Antibody design against a DUF6894 domain

A glutamate on a loop, its negative charge facing the antibody's heavy chain, was the most distinctive residue of this site. The target was a DUF6894 domain-containing protein from Hyphomicrobiales, possibly just one domain of it, and the binder was an antibody Fv. All structures and binding effects described here were computed, and none was measured.

Target sequence: MPRYFFHARVDGDLIPDREGFELRDADQAWRAATAVAVDLVEGESAGVALSIVIVVDDGAGNIVLEMPVSEAIASLDCPPRSN

Starting antibody: VH: EVQLVESGGGLVQPGGSLRLSCAASGFTDDLPAMHWVRQAPGKGLEWVASIYTQNDDTYYADSVKGRFTISADTSKNTAYLQMNSLRAEDTAVYYCARRDPNKLFPFGAGFAYWGQGTLVTVSS VL: DIQMTQSPSSLSASVGDRVTITCRASQSILIFLAWYQQKPGKAPKLLIYSYRRLQSGVPSRFSGSRSGTDFTLTISSLQPEDFATYYCQQSFSSSFTFGQGTKVEIK

In silico complex, binder last:
């Protein structure tokens, strides 16, 4: 099973995930990043949380996705986005 | 059932060496990380070392840098702490600990699993 | 290194009392704060992770809260089994740091 690493970019500084998490595929990685974003929003003031970007890589240097927390929150309340 | 078991503690003279082991069982992963935490008699908890096994990244508390080496053998689900140049202040119970491997937030989780500890006594 | 300052160092309370313990981080650690309970002769037990989330099996009388870099553990109605030492820990950096501990004694 592939291992994905869920980093947080805060004000341009990358806070690394050093352990990672085994997930089946990139679709699961997207769902996991969304859940990370939700947890951060629930724990932070809206301004701070919305400035954070979740960066996911595959451990080989490939960025799988970059998810601003604001986009993650919007995706939870809606059908798949039209763009 | 998941379990962490430390071994290798004992009595040693100052300047001596010991090697601690932490055997993990019942976990479904290949030991992606392990942490050592110690507690001197009557004192608080002190993080000692961490290993992340995918790339063998290691991290140490300043109090043990250059003297202690953390390592892992993922084929045996075992982590090790090699302790050299031991001092009286290294006297403590040594625990291994790790986060819950089923937890979605790897950089936010505390240490959900702990061993029972192994005592290291450094005295003349 | 991130310093974690706990207060008080010890306290005495009666069964049924509301108990609060505080932990201050020397810099921002976002939500990455854990609380542990330790009884004499035992390994620490994780109570709370991500500053407010209860670990499985932890009674609902335990709760965690945050204001900036100030974190609080609350026991809403102290029970005899809550006599223990409590530690906070930042899990934000690779140099995990614990607070110095708070001993809770039953009067």
């Amino acid at each position: 099973m592939p291992r994905y690493f869920f980093h947080a970019r805060v004000d341009g500084d990358l806070i690394p995930d050093r352990e990672g998490f085994e997930l089946r595929d990139a679709d699961q990685a997207w769902r996991a990043a969304t859940a990370v974003a939700v947890d951060l929003v629930e724990g932070e003031s809206a301004g701070v949380a919305l400035s954070i970007v979740i960066v996911v890589d595959d451990g080989a240097g490939n960025i799988v996705l970059e998810m601003p927390v604001s986009e993650a929150i919007a995706s939870l309340d809606c059908p798949p986005r039209s763009n | 059932e998941v379990q962490l078991v430390e071994s290798g503690g004992g009595l040693v003279q100052p300047g001596g060496s010991l090697r601690l082991s932490c055997a993990a069982s019942g976990f479904t992963d290949d030991l992606p990380a392990m942490h050592w935490v110690r507690q001197a008699p009557g004192k608080g908890l002190e993080w000692v070392a961490s290993i992340y096994t995918q790339n063998d990244d290691t991290y140490y508390a300043d109090s043990v840098k250059g003297r202690f080496t953390i390592s892992a053998d993922t084929s045996k689900n075992t982590a090790y702490l090699q302790m050299n140049s031991l001092r009286a202040e290294d006297t403590a119970v040594y625990y291994c600990a790790r986060r819950d491997p089923n937890k979605l937030f790897p950089f936010g989780a505390g240490f959900a699993y702990w061993g029972q500890g192994t005592l290291v006594t450094v005295s003349s | 290194d991130i310093q974690m300052t706990q207060s008080p160092s010890s306290l005495s309370a009666s069964v049924g009392d509301r108990v609060t313990i505080t932990c201050r981080a020397s810099q921002s650690i976002l939500i990455f704060l854990a609380w542990y309970q330790q009884k004499p002769g035992k390994a620490p037990k994780l109570l709370i992770y991500s500053y407010r989330r209860l670990q499985s099996g932890v009674p609902s009388r335990f709760s965690g809260s945050r204001s900036g870099t100030d974190f609080t553990l609350t026991i809403s109605s102290l029970q005899p089994e809550d006599f223990a030492t409590y530690y906070c820990q930042q899990s934000f950096s690779s140099s995990f740091t614990f607070g110095q501990g708070t001993k809770v004694e039953i009067k």

Antibody residues carry H: for the heavy chain or L: for the light chain, and target residues have no prefix. Numbering is sequential along each chain.

The glutamate, E19, began with salt bridges to H:R98 and H:R99, while H:Y52 and H:Y59 lay against neighbouring R18. CDR-H3 covered a hydrophobic patch including F6, F21 and V36, and light-chain arginines paired with acidic D39, E42 and E44. Each variant was built on the running best and compared with it.

The first variant, H:Y52R with H:Y59E, H:F105I and L:F92P, was predicted to leave binding about unchanged. In CDR-H2, the arginine still lay against R18 and E19, but the glutamate lost the tyrosine's hydrogen bond to R18. The isoleucine left the helix at A35, V36 and D39, and the proline only grazed I15. New polar contacts, including a salt bridge from H:D57 to R18, may have compensated. The starting design remained the running best.

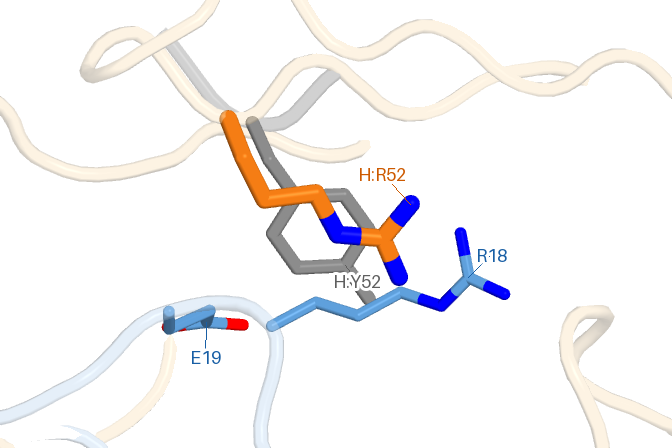
H:Y52R beside R18 and E19, with the old side chain gray, the new one orange and target residues blue. Each close-up shows one of several predicted models, with close polar atoms joined by dashes; the description keeps to bonds found in a majority of the models.

Together, H:Q54V, H:F105P, H:F107I and L:L30F were predicted to boost binding, and became the running best. The valine kept the contact with F5, while the phenylalanine in CDR-L1 reached V10, where leucine had faced charged E44. Neither new CDR-H3 residue kept a steady contact, but H:L104 took over F6 and V36, and L:F32 met L40. Better matching of nonpolar surfaces may explain the gain, though no single substitution can be credited.

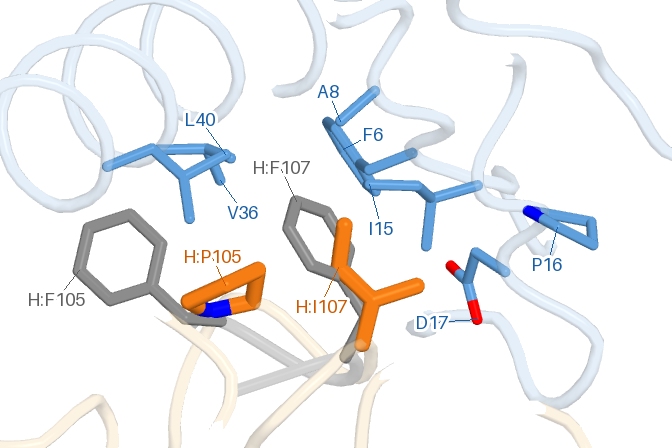
H:F107I and H:F105P with F6, A8, I15, P16, D17, V36 and L40.

H:N55Q with H:G108N was predicted to be helpful, and both were carried forward. Neither position had made a steady contact before. The longer glutamine reached F5, and the asparagine brushed the stretch from I15 to R18. H:I107 replaced H:L104 against F6 and V36, suggesting that CDR-H3 had resettled. In this design H:P105 also rested against A35, V36 and D39.

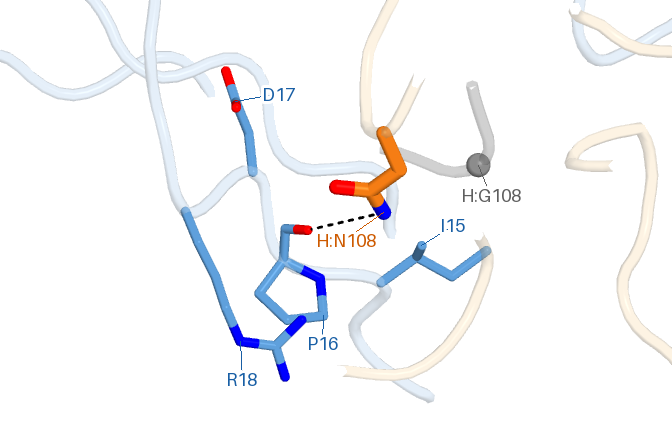
H:G108N near I15, P16, D17 and R18.

H:P105F and L:F92M were predicted to be harmless but brought no gain, so neither was kept. The phenylalanine reached F6, A8, V36 and L40, and the methionine preserved the contact with I15. However, the antibody shifted and H:R98 lost its salt bridge to E19, perhaps cancelling the added hydrophobic packing.

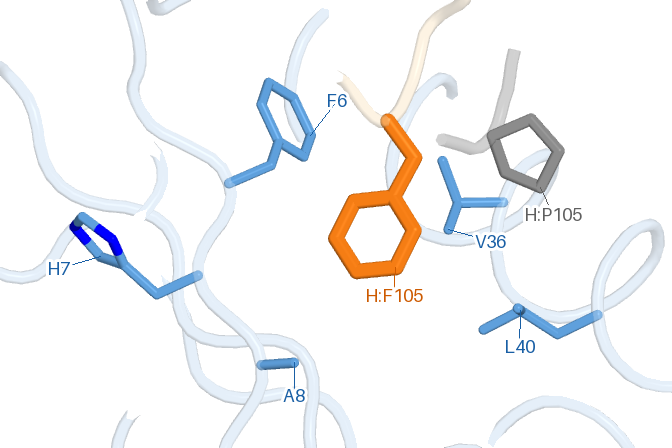
H:P105F with F6, H7, A8, V36 and L40, the old binder laid onto the new pose.

The combination of H:A33K, H:Y52N, H:Y59W and L:S93Q was predicted to be very harmful. No reliable binding arrangement emerged, so the new contacts were unknown. Previously, the alanine in CDR-H1 had sat against E19, the tyrosines had covered R18, and the serine had made no steady contact. Lysine might have been too long for the alanine's place despite its complementary charge.

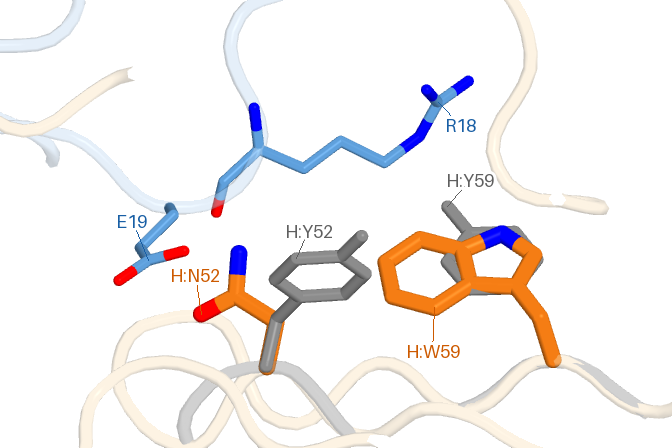
H:Y52N and H:Y59W near R18 and E19, the variant laid onto the earlier design's pose.

H:Y52N, H:N102G, H:P105V and L:F92W were predicted to diminish binding sharply. The asparagine touched F5 instead of R18 and E19, and the valine lost the proline's hold on the helix. The glycine, like its predecessor, only skimmed F21. The tryptophan added A8 and V10 to its contact with I15, but this apparently could not offset the losses.

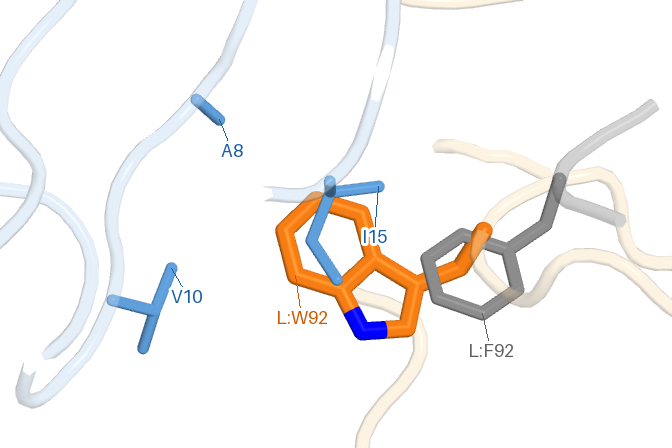
L:F92W with A8, V10 and I15.

Four CDR-H3 substitutions, H:R99H, H:K103I, H:I107W and H:N108Y, were predicted to be strongly harmful. H:R99 had formed a salt bridge with E19, hydrogen-bonded to the G20 backbone and lain against F21; histidine kept only a hydrogen bond to E19. H:I103 remained marginal. In a shifted pose, the tryptophan and tyrosine bonded to the backbones of F6 and D39 respectively, but H:R98 also lost its salt bridge. The new aromatic contacts seemed a poor exchange for charge pairing at E19.

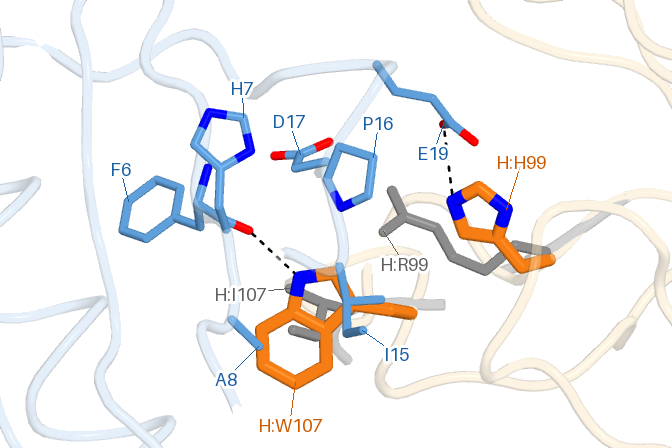
H:I107W and H:R99H with F6, H7, A8, I15, P16, D17 and E19, the old binder laid onto the new pose.

H:P32Y with H:R99N was predicted to diminish binding. The tyrosine kept the proline's contact with R3 but not with E19. The short, neutral asparagine hydrogen-bonded to E19 without reaching G20 or F21, and the H:R98 salt bridge disappeared. Hydrogen bonding probably could not replace a positive charge here.

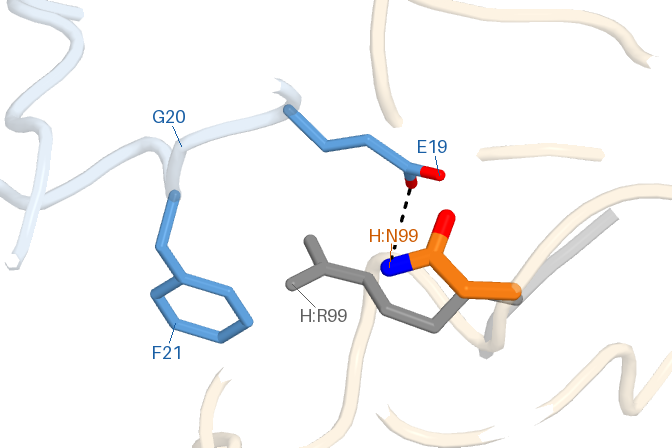
H:R99N beside E19, G20 and F21.

The pair H:Y52W and H:R99L was predicted to be harmful. Tryptophan covered R18 and E19 as tyrosine had. Leucine touched E19 but could offer neither a salt bridge nor a side-chain hydrogen bond to G20. That made it the likelier cause, and new contacts from H:Q55 and H:D57 to R18 did not rescue the variant.

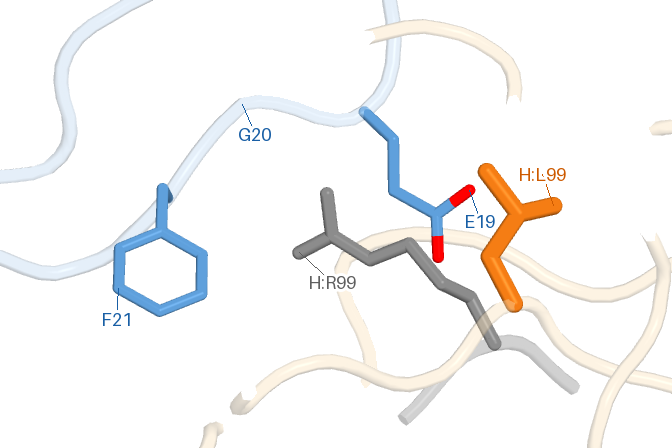
H:R99L beside E19, G20 and F21.

For H:Y52F with H:N108F, predicted binding was about the same, and the running best stood. H:F52 still covered R18 and E19, suggesting that the tyrosine hydroxyl was dispensable. H:F108 found V36 and L40, a good chemical match, but the pose moved and H:R99 lost its bond to G20 and its packing on E19. Gains and losses may have balanced.

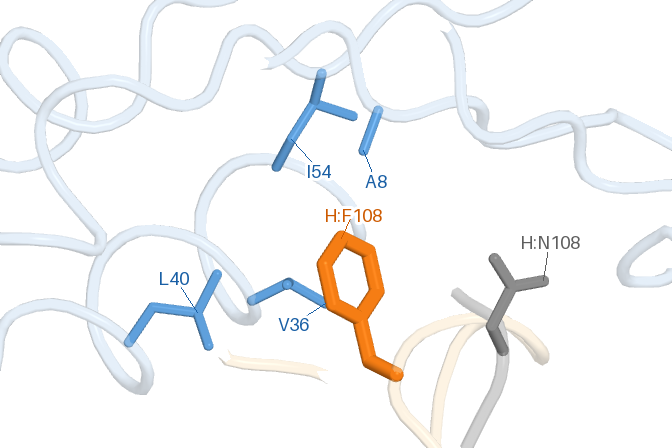
H:N108F with A8, V36, L40 and I54, the old binder laid onto the new pose.

H:A33R, H:R99N, L:R52K and L:F92W were predicted to diminish binding greatly. The complex could not be modelled with confidence. The original residues had contacted E19 from the heavy chain, and D39, E42 and I15 from the light chain. Both variants with a long basic residue at H:33 thus lacked a reliable pose, hinting at crowding, although each carried other suspect changes.

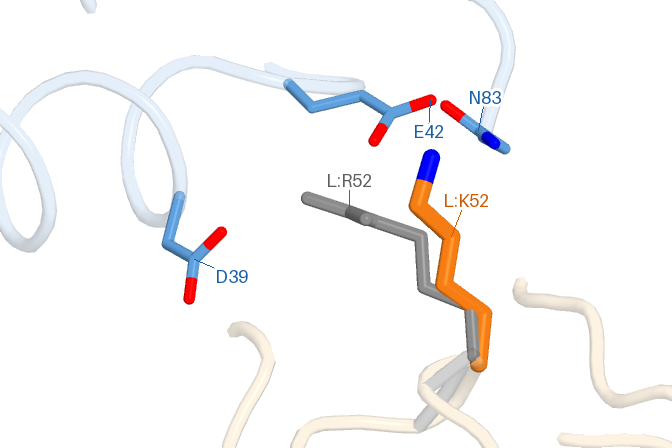
L:R52K near D39, E42 and N83, the variant laid onto the earlier design's pose.

Introducing H:P105A and L:R52L was predicted to be harmful. The alanine left the helix and only grazed F6, D17 and E19. In CDR-L2, leucine lay against G43 and E44, giving up the arginine's salt bridges to D39 and E42. The pose shifted too, separating H:R98 from E19, so weaker charge pairing was a plausible cause.

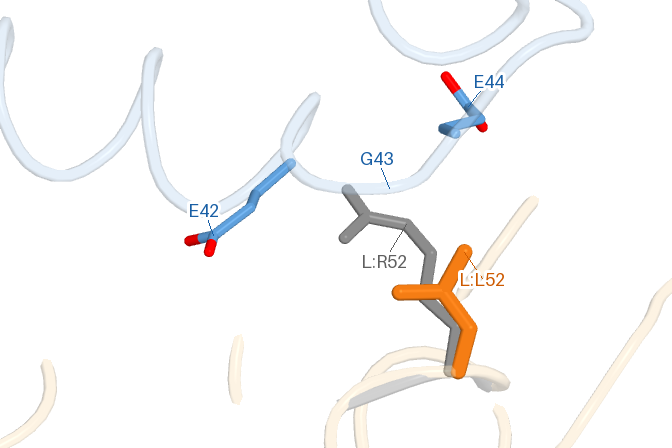
L:R52L with E42, G43 and E44, the old binder laid onto the new pose.

H:R99N with H:P105W was predicted to be severely harmful. The tryptophan moved from the proline's helix contacts onto F6, A8, V36 and L40, and bonded to the F6 backbone. The asparagine kept only a hydrogen bond to E19, and the shifted pose also cost the H:R98 salt bridge. Phenylalanine at H:105 had made a similar move harmlessly with H:R99 present, which pointed to the missing arginine, though tryptophan's bulk may have contributed.

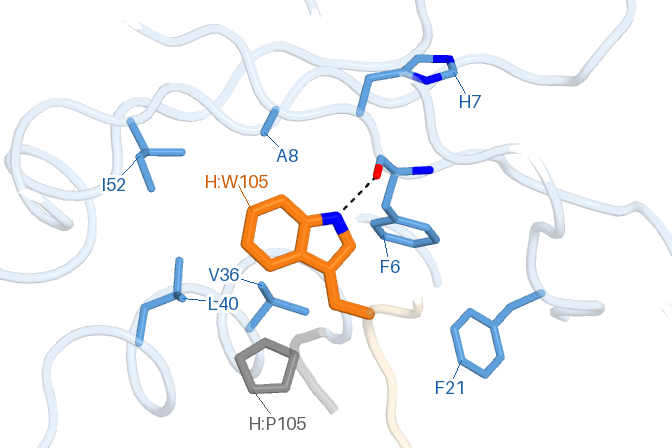
H:P105W with F6, H7, A8, F21, V36, L40 and I52, the old binder laid onto the new pose.

Binding was predicted to diminish with H:P32I and H:P105G. Isoleucine preserved the contacts with R3 and E19, whereas glycine lost the helix and merely brushed D17. H:R99 also let go of G20. Exchanging rigid proline for flexible glycine may have loosened CDR-H3.

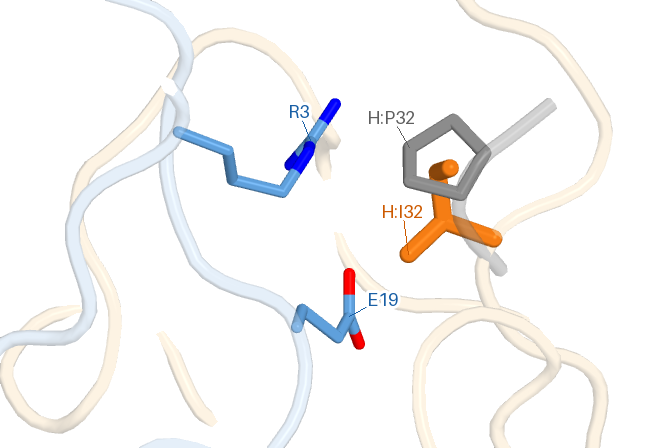
H:P32I beside R3 and E19.

H:N102L, H:P106R, H:A109S and L:S91Y were predicted to boost binding, and this variant became the running best. Where proline had only skimmed F21, H:R106 lay against it, formed a salt bridge with E19 and bonded to the G20 backbone. H:R98 lost its own bridge, but H:D57 paired with R18 and H:K103 with D39. H:L102 stayed marginal, and H:S109 and L:Y91, like their predecessors, made no steady contact. The arginine was the likeliest contributor, although it was never tested alone.

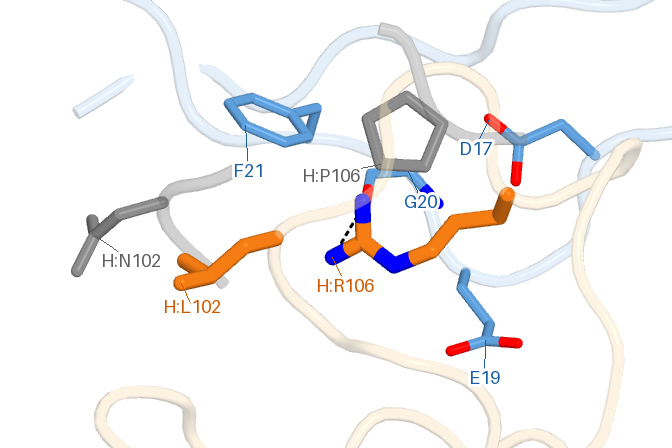
H:P106R and H:N102L with D17, E19, G20 and F21.

The set H:P32Y, H:Q55Y, H:L102V and L:R52Y was predicted to be very harmful. H:Y32 added contacts with R3 and E22, H:Y55 went from grazing F5 and G59 to engaging both, and H:V102 lost a faint touch on F21. L:Y52 lay against E42 and G43 without the arginine's hydrogen bond to the E42 backbone. H:K103 lost D39 and H:P105 lost V36. A weaker grip around the helix may have mattered, but the contacts did not fully explain so large a drop.

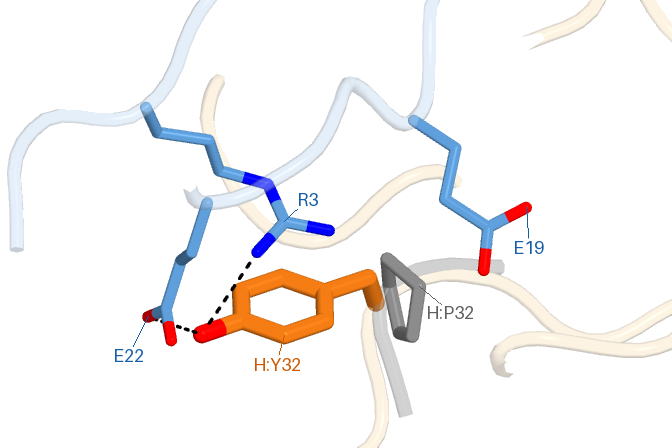
H:P32Y with R3, E19 and E22.

H:V54W, H:R98N, L:I31P and L:R53S were predicted to diminish binding steeply. The tryptophan kept the contacts with R3 and F5, H:98 touched E19 only lightly before and after, and the proline kept L40 but lost E44. Serine abandoned all of the arginine's contacts, including salt bridges to D39 and E42. As the pose shifted, H:K103 also lost D39, so an unpaired acidic patch was a plausible cause despite a new bridge from L:R52 to E42.

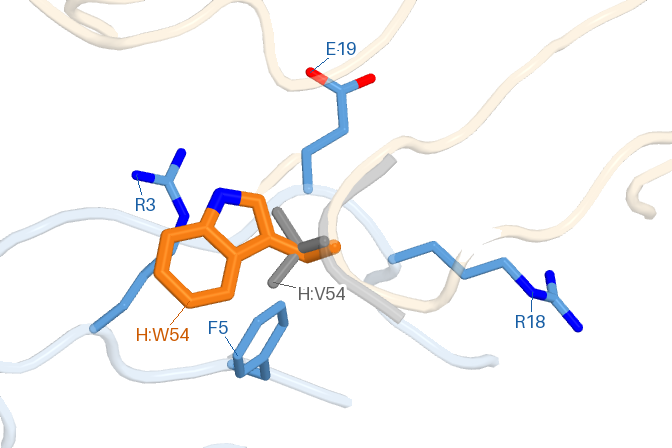
H:V54W with R3, F5, R18 and E19.

The best design overall carried H:Q54V, H:N55Q, H:N102L, H:F105P, H:P106R, H:F107I, H:G108N, H:A109S, L:L30F and L:S91Y. It was predicted to bind far better than the start, with a confidently modelled interface.

Final antibody: VH: EVQLVESGGGLVQPGGSLRLSCAASGFTDDLPAMHWVRQAPGKGLEWVASIYTVQDDTYYADSVKGRFTISADTSKNTAYLQMNSLRAEDTAVYYCARRDPLKLPRINSGFAYWGQGTLVTVSS VL: DIQMTQSPSSLSASVGDRVTITCRASQSIFIFLAWYQQKPGKAPKLLIYSYRRLQSGVPSRFSGSRSGTDFTLTISSLQPEDFATYYCQQYFSSSFTFGQGTKVEIK

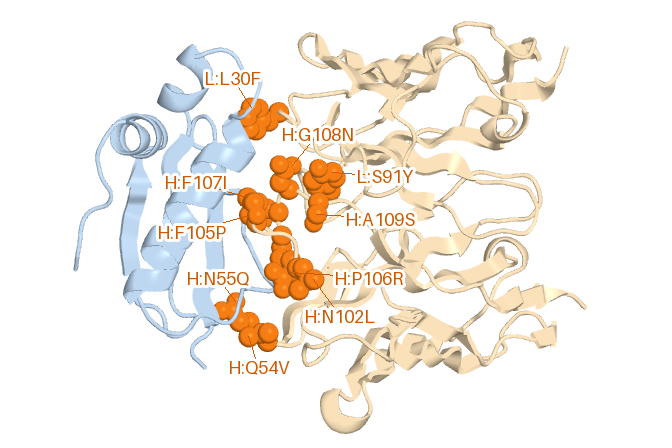
The final complex, with the target pale blue, the binder pale orange and side chains that differ from the start as orange spheres.

The predictions favored positive charge at E19, supplied by arginines at H:99 and H:106. Every variant that replaced H:R99 fared worse, though always alongside other substitutions. Nearby, they favored a small residue at H:33, with H:Y52, H:D57 and H:Y59 around R18. At the second acidic patch, they favored H:K103, L:R52, L:R53 and L:R66 facing D39, E42 and E44.

On the nonpolar surfaces, the favored design placed H:V54 on F5, H:L104 on F6, F21 and V36, H:P105 on the helix, H:I107 on A8 and I15, and L:F30 on V10, V48 and I52. The predictions argued against long side chains at H:33, asparagine at H:52, and glycine or alanine at H:105. Above all, they disfavored gaining aromatic contacts at the expense of the charge pairs that this acidic target offered.